Student: A phenylalanine near the end of the target's chain stands out, with a binder helix lying across it. The target is an archaeal cupin domain-containing protein, and the binder has 72 residues.

Target: MSVRIRKLAEEPGEQVTEEGFSGVNNVWVVQKRDEMGPFSSRIFRIEPGGHTDLHSHDREHIAVVIRGTCRVEGNGAVEDVREGSIIAVGKGVNHRFTNTGQKRIALLIMNFFQAPSE

Starting binder: RKFIELSSSGFNSPAFLKFILRAIKVIYDIISDYVKNNSYDFDDDDEEYLLAMVILEDLMEEFEEELEKMSN

Co-folded model of the target and the binder:
């Protein structure tokens, strides 16, 4: 028996209440304590008009657009990014994801805790 | 499909691509297991997971191809 069976989040997920977030629900896929690798992963579900906080991270992270179109702001750019696309955010780069559409969107987030060993 | 980089330095090292690929494989397995064990009652969130699986499968293929090109 595995030590842990990962349980995807309950519908409708867990509201993100951190300052600067609006209309964002969180579903954990991999948490740090799961010890599945040097990363964590979550799905952000963003309601129409919703957005993440404008912020940066100490490590790299990746967002994959799994449903809908996401507006990404950062590094002096604004782009609309559709399903299947990857957004790679370098450490220290301020960024924000926004749903400018009329339907809920979903992003799969991977946050890495350490650089690849070389 | 499109890779968008918000970085002053690139993300194209083989080591980092391998990192991402490993993470994607773990995430895919978790979602796949959930869908397999809980798909008797499909709703909007279950369709989201099916979309994620398709997208992640395509990404795994692309990352594997890119890594092969880098190793010649």
């Amino acid at each position: 028996m595995s030590v842990r069976i990962r349980k995807l989040a309950e519908e409708p997920g867990e509201q993100v209440t951190e300052e600067g977030f609006s209309g964002v629900n969180n579903v954990w896929v991999v948490q740090k304590r799961d010890e599945m690798g040097p990363f964590s992963s979550r799905i952000f579900r963003i309601e129409p008009g919703g957005h993440t906080d404008l912020h940066s991270h100490d490590r790299e992270h990746i967002a994959v657009v799994i449903r809908g179109t996401c507006r990404v702001e950062g590094n002096g750019a604004v782009e609309d990014v559709r399903e299947g696309s990857i957004i790679a955010v370098g450490k220290g780069v301020n960024h924000r994801f926004t749903n400018t559409g009329q339907k809920r969107i979903a992003l799969l987030i991977m946050n890495f805790f350490q650089a690849p060993s070389e | 499909r499109k890779f968008i980089e918000l970085s002053s330095s690139g993300f194209n090292s083989p080591a980092f691509l391998k990192f991402i690929l490993r993470a994607i494989k773990v995430i895919y397995d978790i979602i796949s297991d959930y869908v397999k064990n809980n798909s008797y009652d499909f709703d909007d969130d279950d369709e989201e997971y099916l979309l994620a699986m398709v997208i992640l499968e395509d990404l795994m293929e692309e990352f594997e191809e890119e890594l092969e090109k880098m190793s010649n």

Tutor: That is the target's Phe112, on a largely hydrophobic sheet. The binder covers the sheet with two helices and pairs a short strand with its edge. All the structures and binding outcomes here are computational predictions, not experimental measurements.

Student: The starting binder is the current lead. What comes of isoleucine in place of its Val26, serine in place of Asp43, proline in place of Asp45 and alanine in place of Glu48?

Tutor: The score is about level. Asp45 and Glu48 lose their salt bridges to the target's Arg45 and Arg104, while Ala48 settles against its Ile66. Ile26 keeps valine's partners, and Ser43 makes no lasting contact. The binder shifts, which may offset the lost bridges.

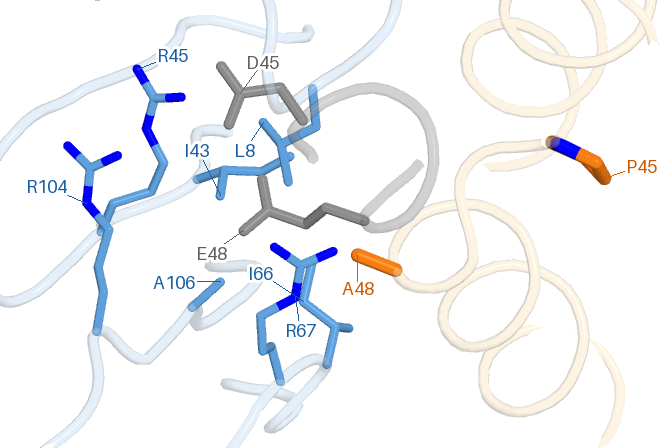
Alanine in place of Glu48 and proline in place of Asp45 near the target's Arg45, Ile66 and Arg104, with old side chains gray, new ones orange and target residues blue. Here and below, any dashes link polar atoms that lie close in one sampled model; the discussion ignores those that don't recur across predictions.

Student: And leucine in place of Ile4?

Tutor: Predicted stability hardly moves. This strand residue trades the target's Ile87 for Val72 and keeps its backbone hydrogen bonds to Ile86 and Ala88, so either hydrophobic shape seems to fit.

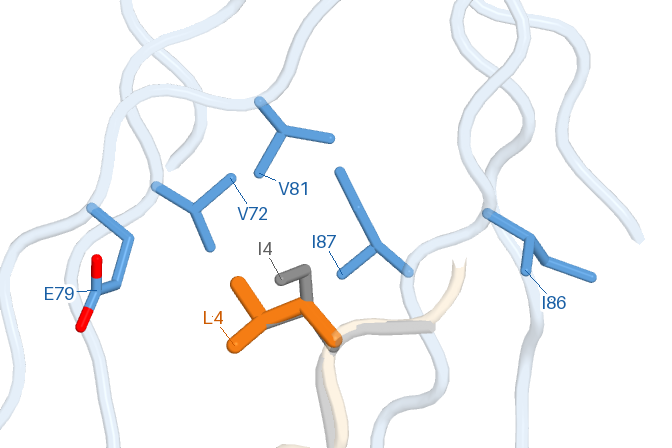
Leucine in place of Ile4, with the target's Val72, Val81 and Ile87.

Student: Asparagine in place of Ala15?

Tutor: It ties with the current lead by the score. Early in the first helix, alanine rests on the target's Pro116 and Glu118, whereas asparagine only grazes that tail. The original packing probably contributes little.

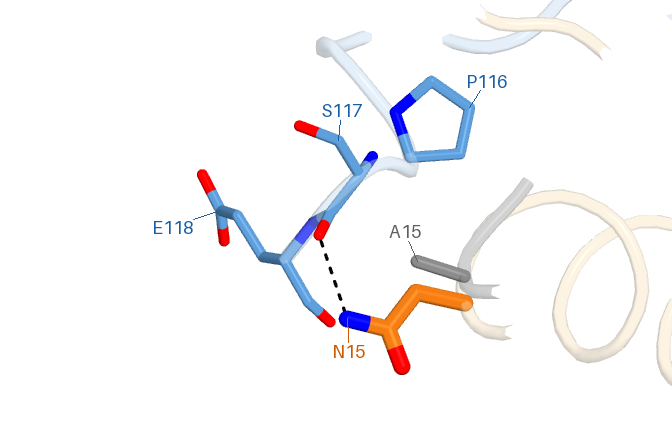
Asparagine in place of Ala15, beside the target's Pro116, Ser117 and Glu118.

Student: What about glutamine in place of Lys2, tyrosine in place of Ile24, leucine in place of Ile55 and phenylalanine in place of Leu56?

Tutor: Together they are predicted to destabilize the complex greatly. Gln2 adds hydrogen bonds to the backbone of the target's Asp80 and Arg82, and the others keep their partners, so the contacts don't explain the drop. Larger rings against the target's Met110 and Leu108 may crowd the core, but no mutation is tested alone.

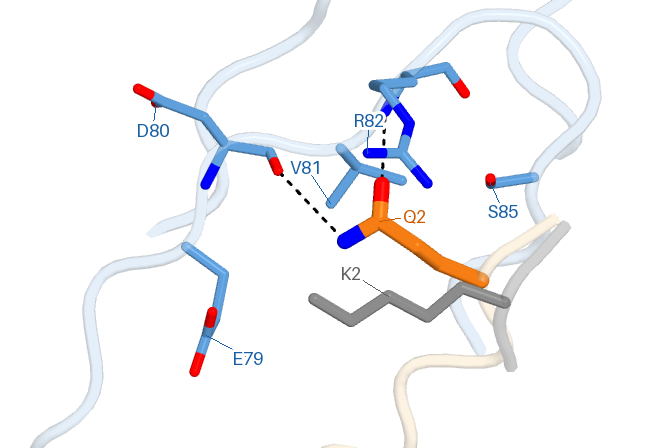
Glutamine in place of Lys2, near the target's Asp80, Arg82 and Ser85.

Student: Phenylalanine in place of Ala23?

Tutor: That is inferior by the score. Alanine sits against the target's Phe39 and Phe112. The ring also reaches Pro38, but the binder's Phe16 loses the target's Glu60. Extra bulk may keep the helix from seating well.

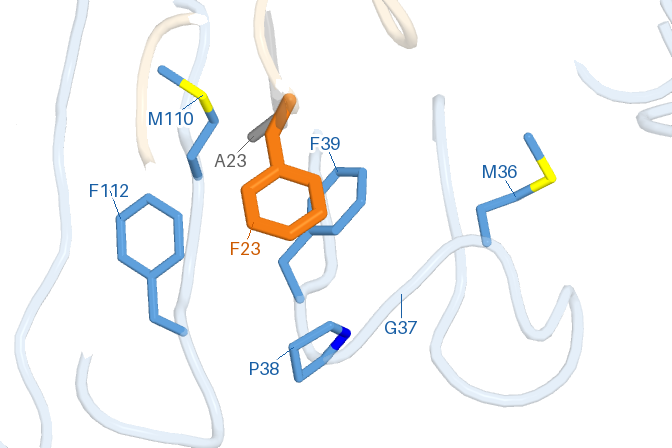
Phenylalanine in place of Ala23, among the target's Pro38, Phe39 and Phe112.

Student: How does threonine in place of Leu6 fare?

Tutor: About equally, by the score. The strand gives up packing on the target's Gly74 and Val89 and a backbone bond to Gly90, but gains hydrogen bonds to Asn75 and Ala88. Polar contacts apparently compensate here.

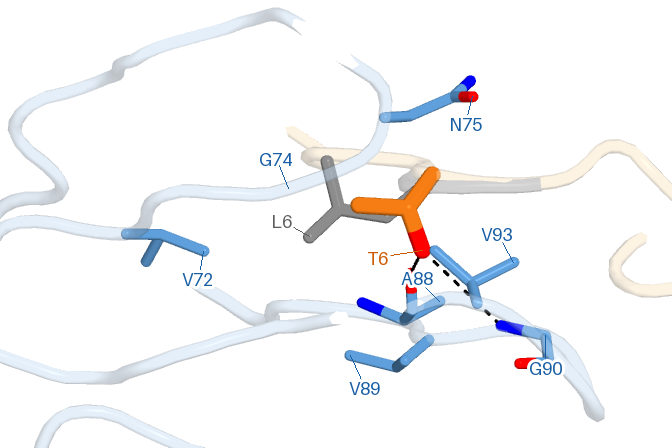
Threonine in place of Leu6, with the target's Asn75, Ala88 and Val89.

Student: Take valine in place of Ile4, leucine in place of Phe11, histidine in place of Phe16 and asparagine in place of Tyr34.

Tutor: The set leaves predicted stability much as it is. Val4 and Leu11 touch less of the target. However, His16 hydrogen-bonds to the target's Glu60, and Asn34 to the backbone of its Arg6 and Leu8, perhaps balancing the lost packing.

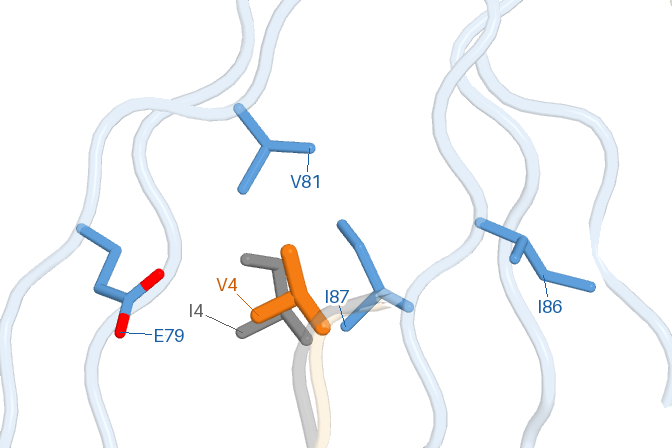
Valine in place of Ile4, near the target's Val81 and Ile87.

Student: Valine in place of Ile30?

Tutor: The score shows no real difference. The shorter helix residue still meets the target's Val29 and adds Met36, so the contact stays hydrophobic.

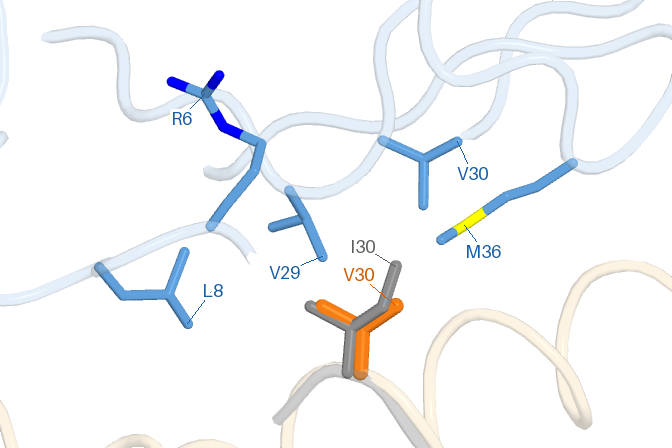
Valine in place of Ile30, with the target's Val29 and Met36.

Student: Tryptophan in place of Phe11?

Tutor: Neither superior nor inferior by the score. This loop residue keeps the target's Glu60 and Ala88 and exchanges Val89 and Gly90 for Ile62. The larger ring seems to relocate packing without improving it.

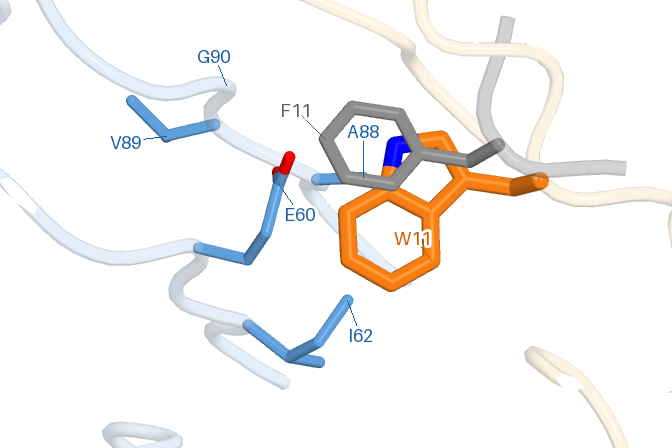
Tryptophan in place of Phe11, beside the target's Glu60, Ile62 and Ala88.

Student: Now glutamine in place of Glu5, isoleucine in place of Val26, valine in place of Ile31 and asparagine in place of Ser32?

Tutor: They are predicted to have little effect. Like valine, Ile26 lies on the target's Met36 and Phe39. The other positions have faint or no contact before and after.

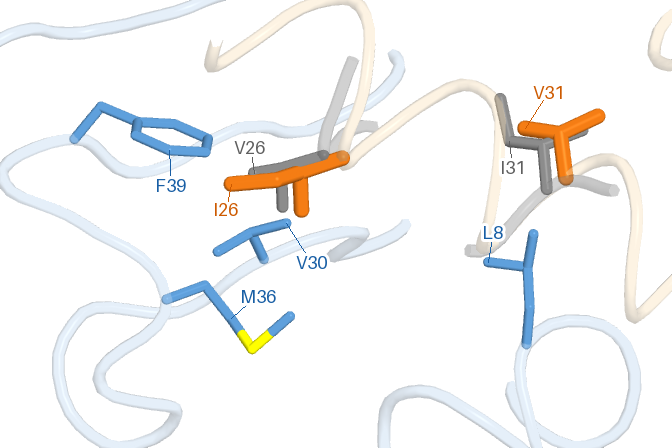
Isoleucine in place of Val26 and valine in place of Ile31, with the target's Leu8, Met36 and Phe39.

Student: Leucine in place of Phe16, threonine in place of Phe19, glycine in place of Ala23 and valine in place of Ala52?

Tutor: This combination is predicted to destabilize the complex. Leu16 loses the target's Ile62 and Pro116, Thr19 retains only Phe112, and Gly23 scarcely reaches the sheet. Val52 stays on the target's Ile66. The binder moves, and its Ile20 and Ile24 lose their partners too. Thinner packing along the first helix is a likely cause, though the blame can't be divided.

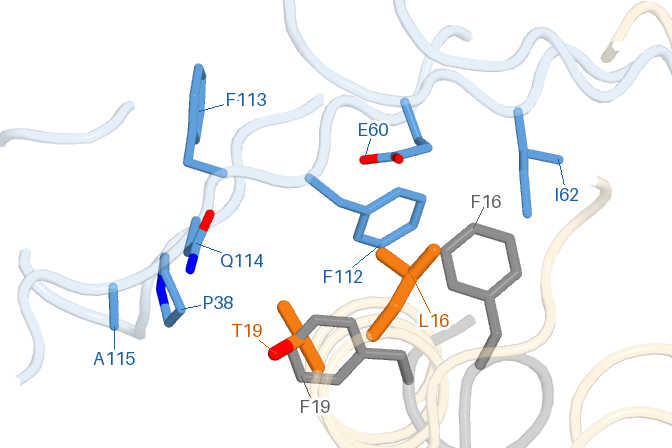
Threonine in place of Phe19 and leucine in place of Phe16, near the target's Glu60, Ile62 and Phe112.

Student: Lysine in place of Ala15?

Tutor: It is superior by the score and becomes the current lead. Alanine's contacts with the target's Pro116 and Glu118 give way to no persistent contact, so packing doesn't explain the gain. A loose attraction to Glu118, which neutral asparagine would lack, is one possibility.

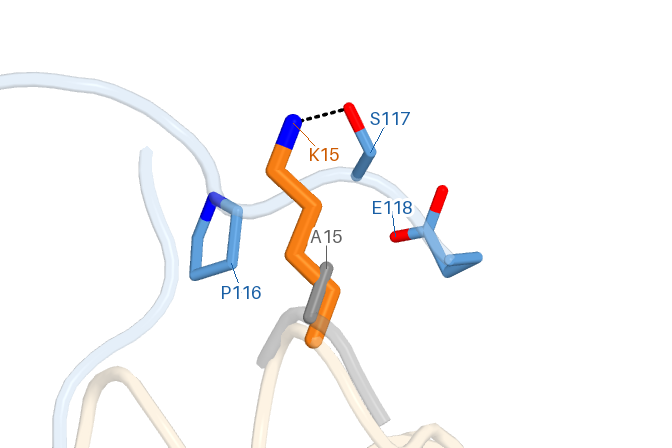
Lysine in place of Ala15, with the target's Pro116, Ser117 and Glu118.

Student: With Lys15 kept, what about glutamine in place of Ser9, methionine in place of Phe19, glutamate in place of Ser39 and aspartate in place of Glu48?

Tutor: These are predicted to stabilize the complex, and all four join the current lead. Asp48 keeps the salt bridge to the target's Arg45 and switches from Arg104 to Arg67. Met19 holds the target's Phe112 but loses Pro116, Gln9 brushes its Ser117, and Glu39 has no steady partner. The shorter acid may suit these arginines, but its share is unknown.

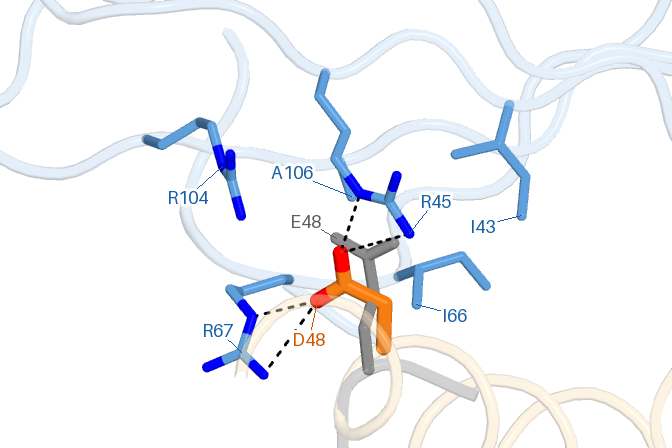
Aspartate in place of Glu48, among the target's Arg45, Arg67 and Arg104.

Student: Asparagine in place of Ser32, by itself?

Tutor: The score is essentially unchanged, as one might expect when neither side chain engages the target.

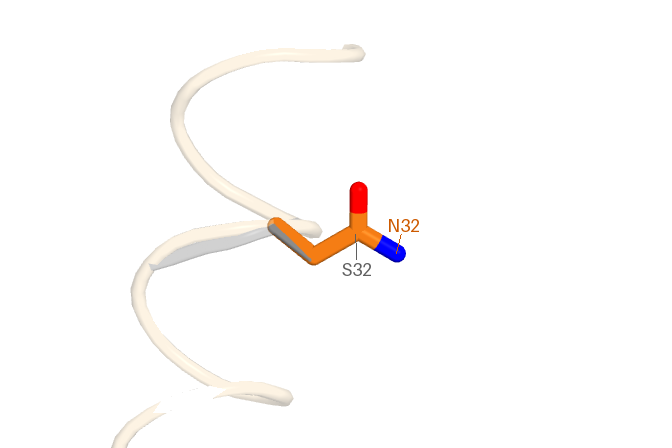
Asparagine in place of Ser32, with no target residue near enough to draw.

Student: Arginine in place of Pro14, leucine in place of Ile30, phenylalanine in place of Tyr34 and proline in place of Ala52?

Tutor: The result is far inferior by the score. Leu30 and Phe34 leave the target's Leu8 for residues nearer its N-terminus, and Arg14 finds no partner. Pro52 still touches the target's Ile66, but proline lacks the backbone hydrogen a helix needs. That makes it a suspect, though an unproven one.

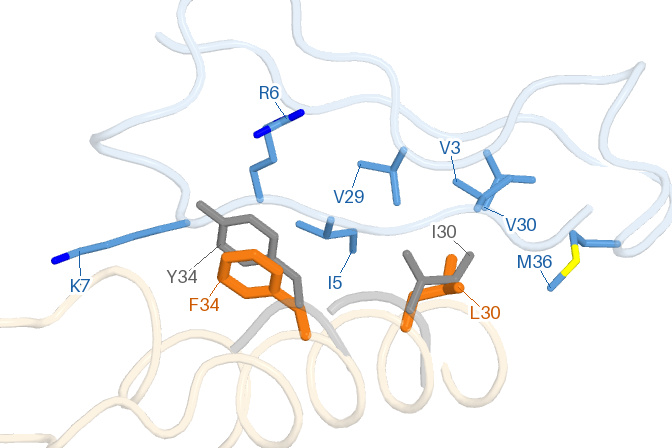
Leucine in place of Ile30 and phenylalanine in place of Tyr34, with the target's Val3, Ile5, Arg6 and Lys7.

Student: Tyrosine in place of Phe11?

Tutor: The added hydroxyl is predicted to destabilize the complex. Tyrosine hydrogen-bonds to the target's Glu60 but leaves Ile86, and the binder's Arg1 and Ile4 lose the target's Glu79. Since tryptophan is tolerated in the earlier lead, size alone seems an unlikely cause. The new bond may come at the strand's expense.

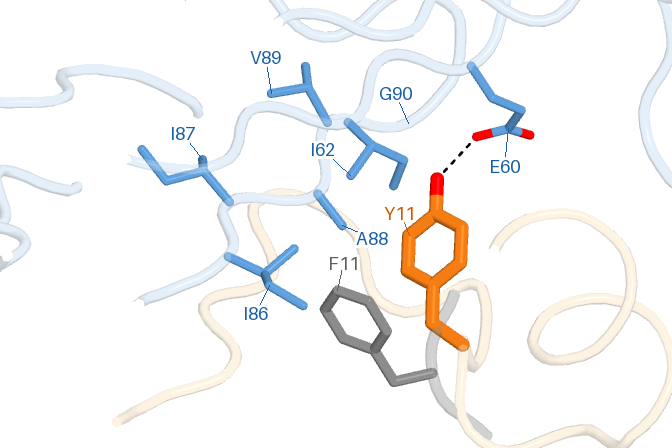
Tyrosine in place of Phe11, near the target's Glu60, Ile86 and Ala88.

Student: Glutamine in place of Glu47?

Tutor: It comes out even by the score, despite losing a salt bridge to the target's Arg67. The binder's Asp48 also pairs with that arginine, which may make Glu47 dispensable.

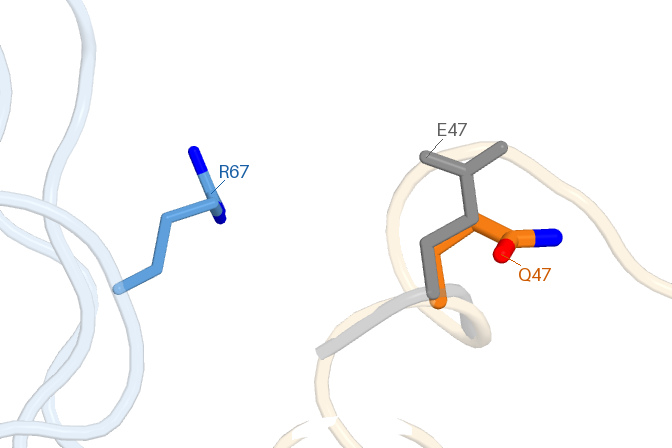
Glutamine in place of Glu47, beside the target's Arg67.

Student: Tyrosine in place of Arg1, histidine in place of Tyr34, valine in place of Ile55 and proline in place of Leu56?

Tutor: A large destabilization is predicted, and the model cannot place the binder reliably, so the new contacts are unknown. In the current lead, Arg1 pairs with the target's Glu79, Tyr34 rests on its Leu8, Ile55 on its Ile66 and Leu56 on its Leu108. Proline may disrupt the second helix, but any of the four could contribute.

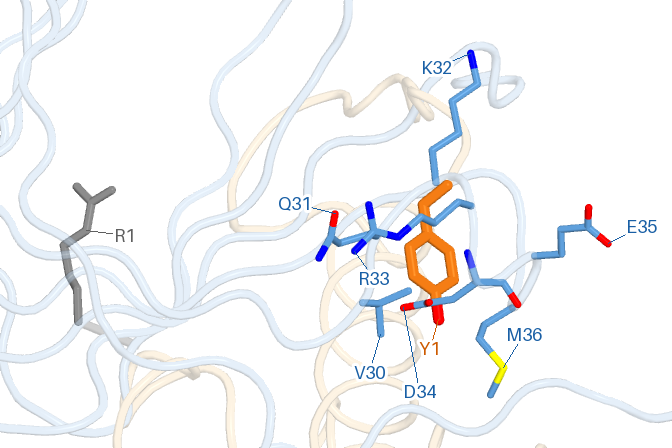
Tyrosine in place of Arg1, with the variant overlaid on the earlier pose and the target's Val30 through Met36 drawn.

Student: Which design is best overall?

Tutor: The one from the thirteenth step, carrying Gln9, Lys15, Met19, Glu39 and Asp48. It is superior to the start by the score, with a confidently predicted interface.

Final binder: RKFIELSSQGFNSPKFLKMILRAIKVIYDIISDYVKNNEYDFDDDDEDYLLAMVILEDLMEEFEEELEKMSN

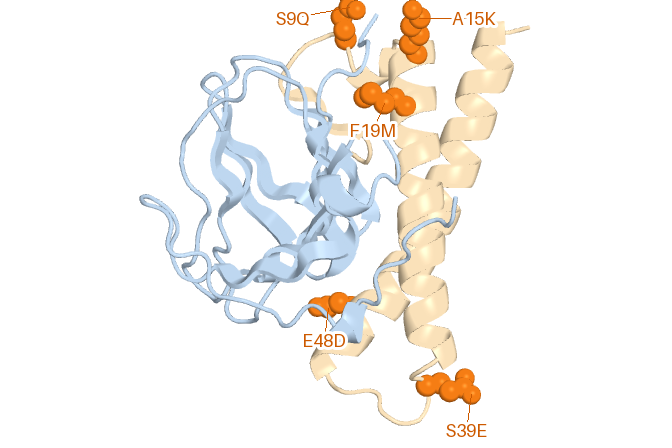
The final complex, with the target pale blue, the binder pale orange and side chains that differ from the start as orange spheres.

Student: So what does this target want from a binder?

Tutor: The predictions favor a strand whose backbone pairs with the target's Ile86 and Ala88, with an aliphatic side chain at binder position 4. They favor hydrophobic helix faces: positions 16, 19, 20, 23, 24 and 27 over the target's Ile62, Phe39, Met110 and Phe112, and 52, 55, 56 and 59 over its Val64, Ile66 and Leu108. Lysine is preferred at 15 and alanine at 23. The best design also sets acids at 45 and 48 against the target's arginines, though a variant without them scores about as well as its parent.

The predictions disfavor phenylalanine at 23 and tyrosine at 11. On the weaker evidence of combined mutations, they also argue against rings at 24 and 56, shrinking 16, 19 and 23 together, and proline inside the second helix at 52 or 56.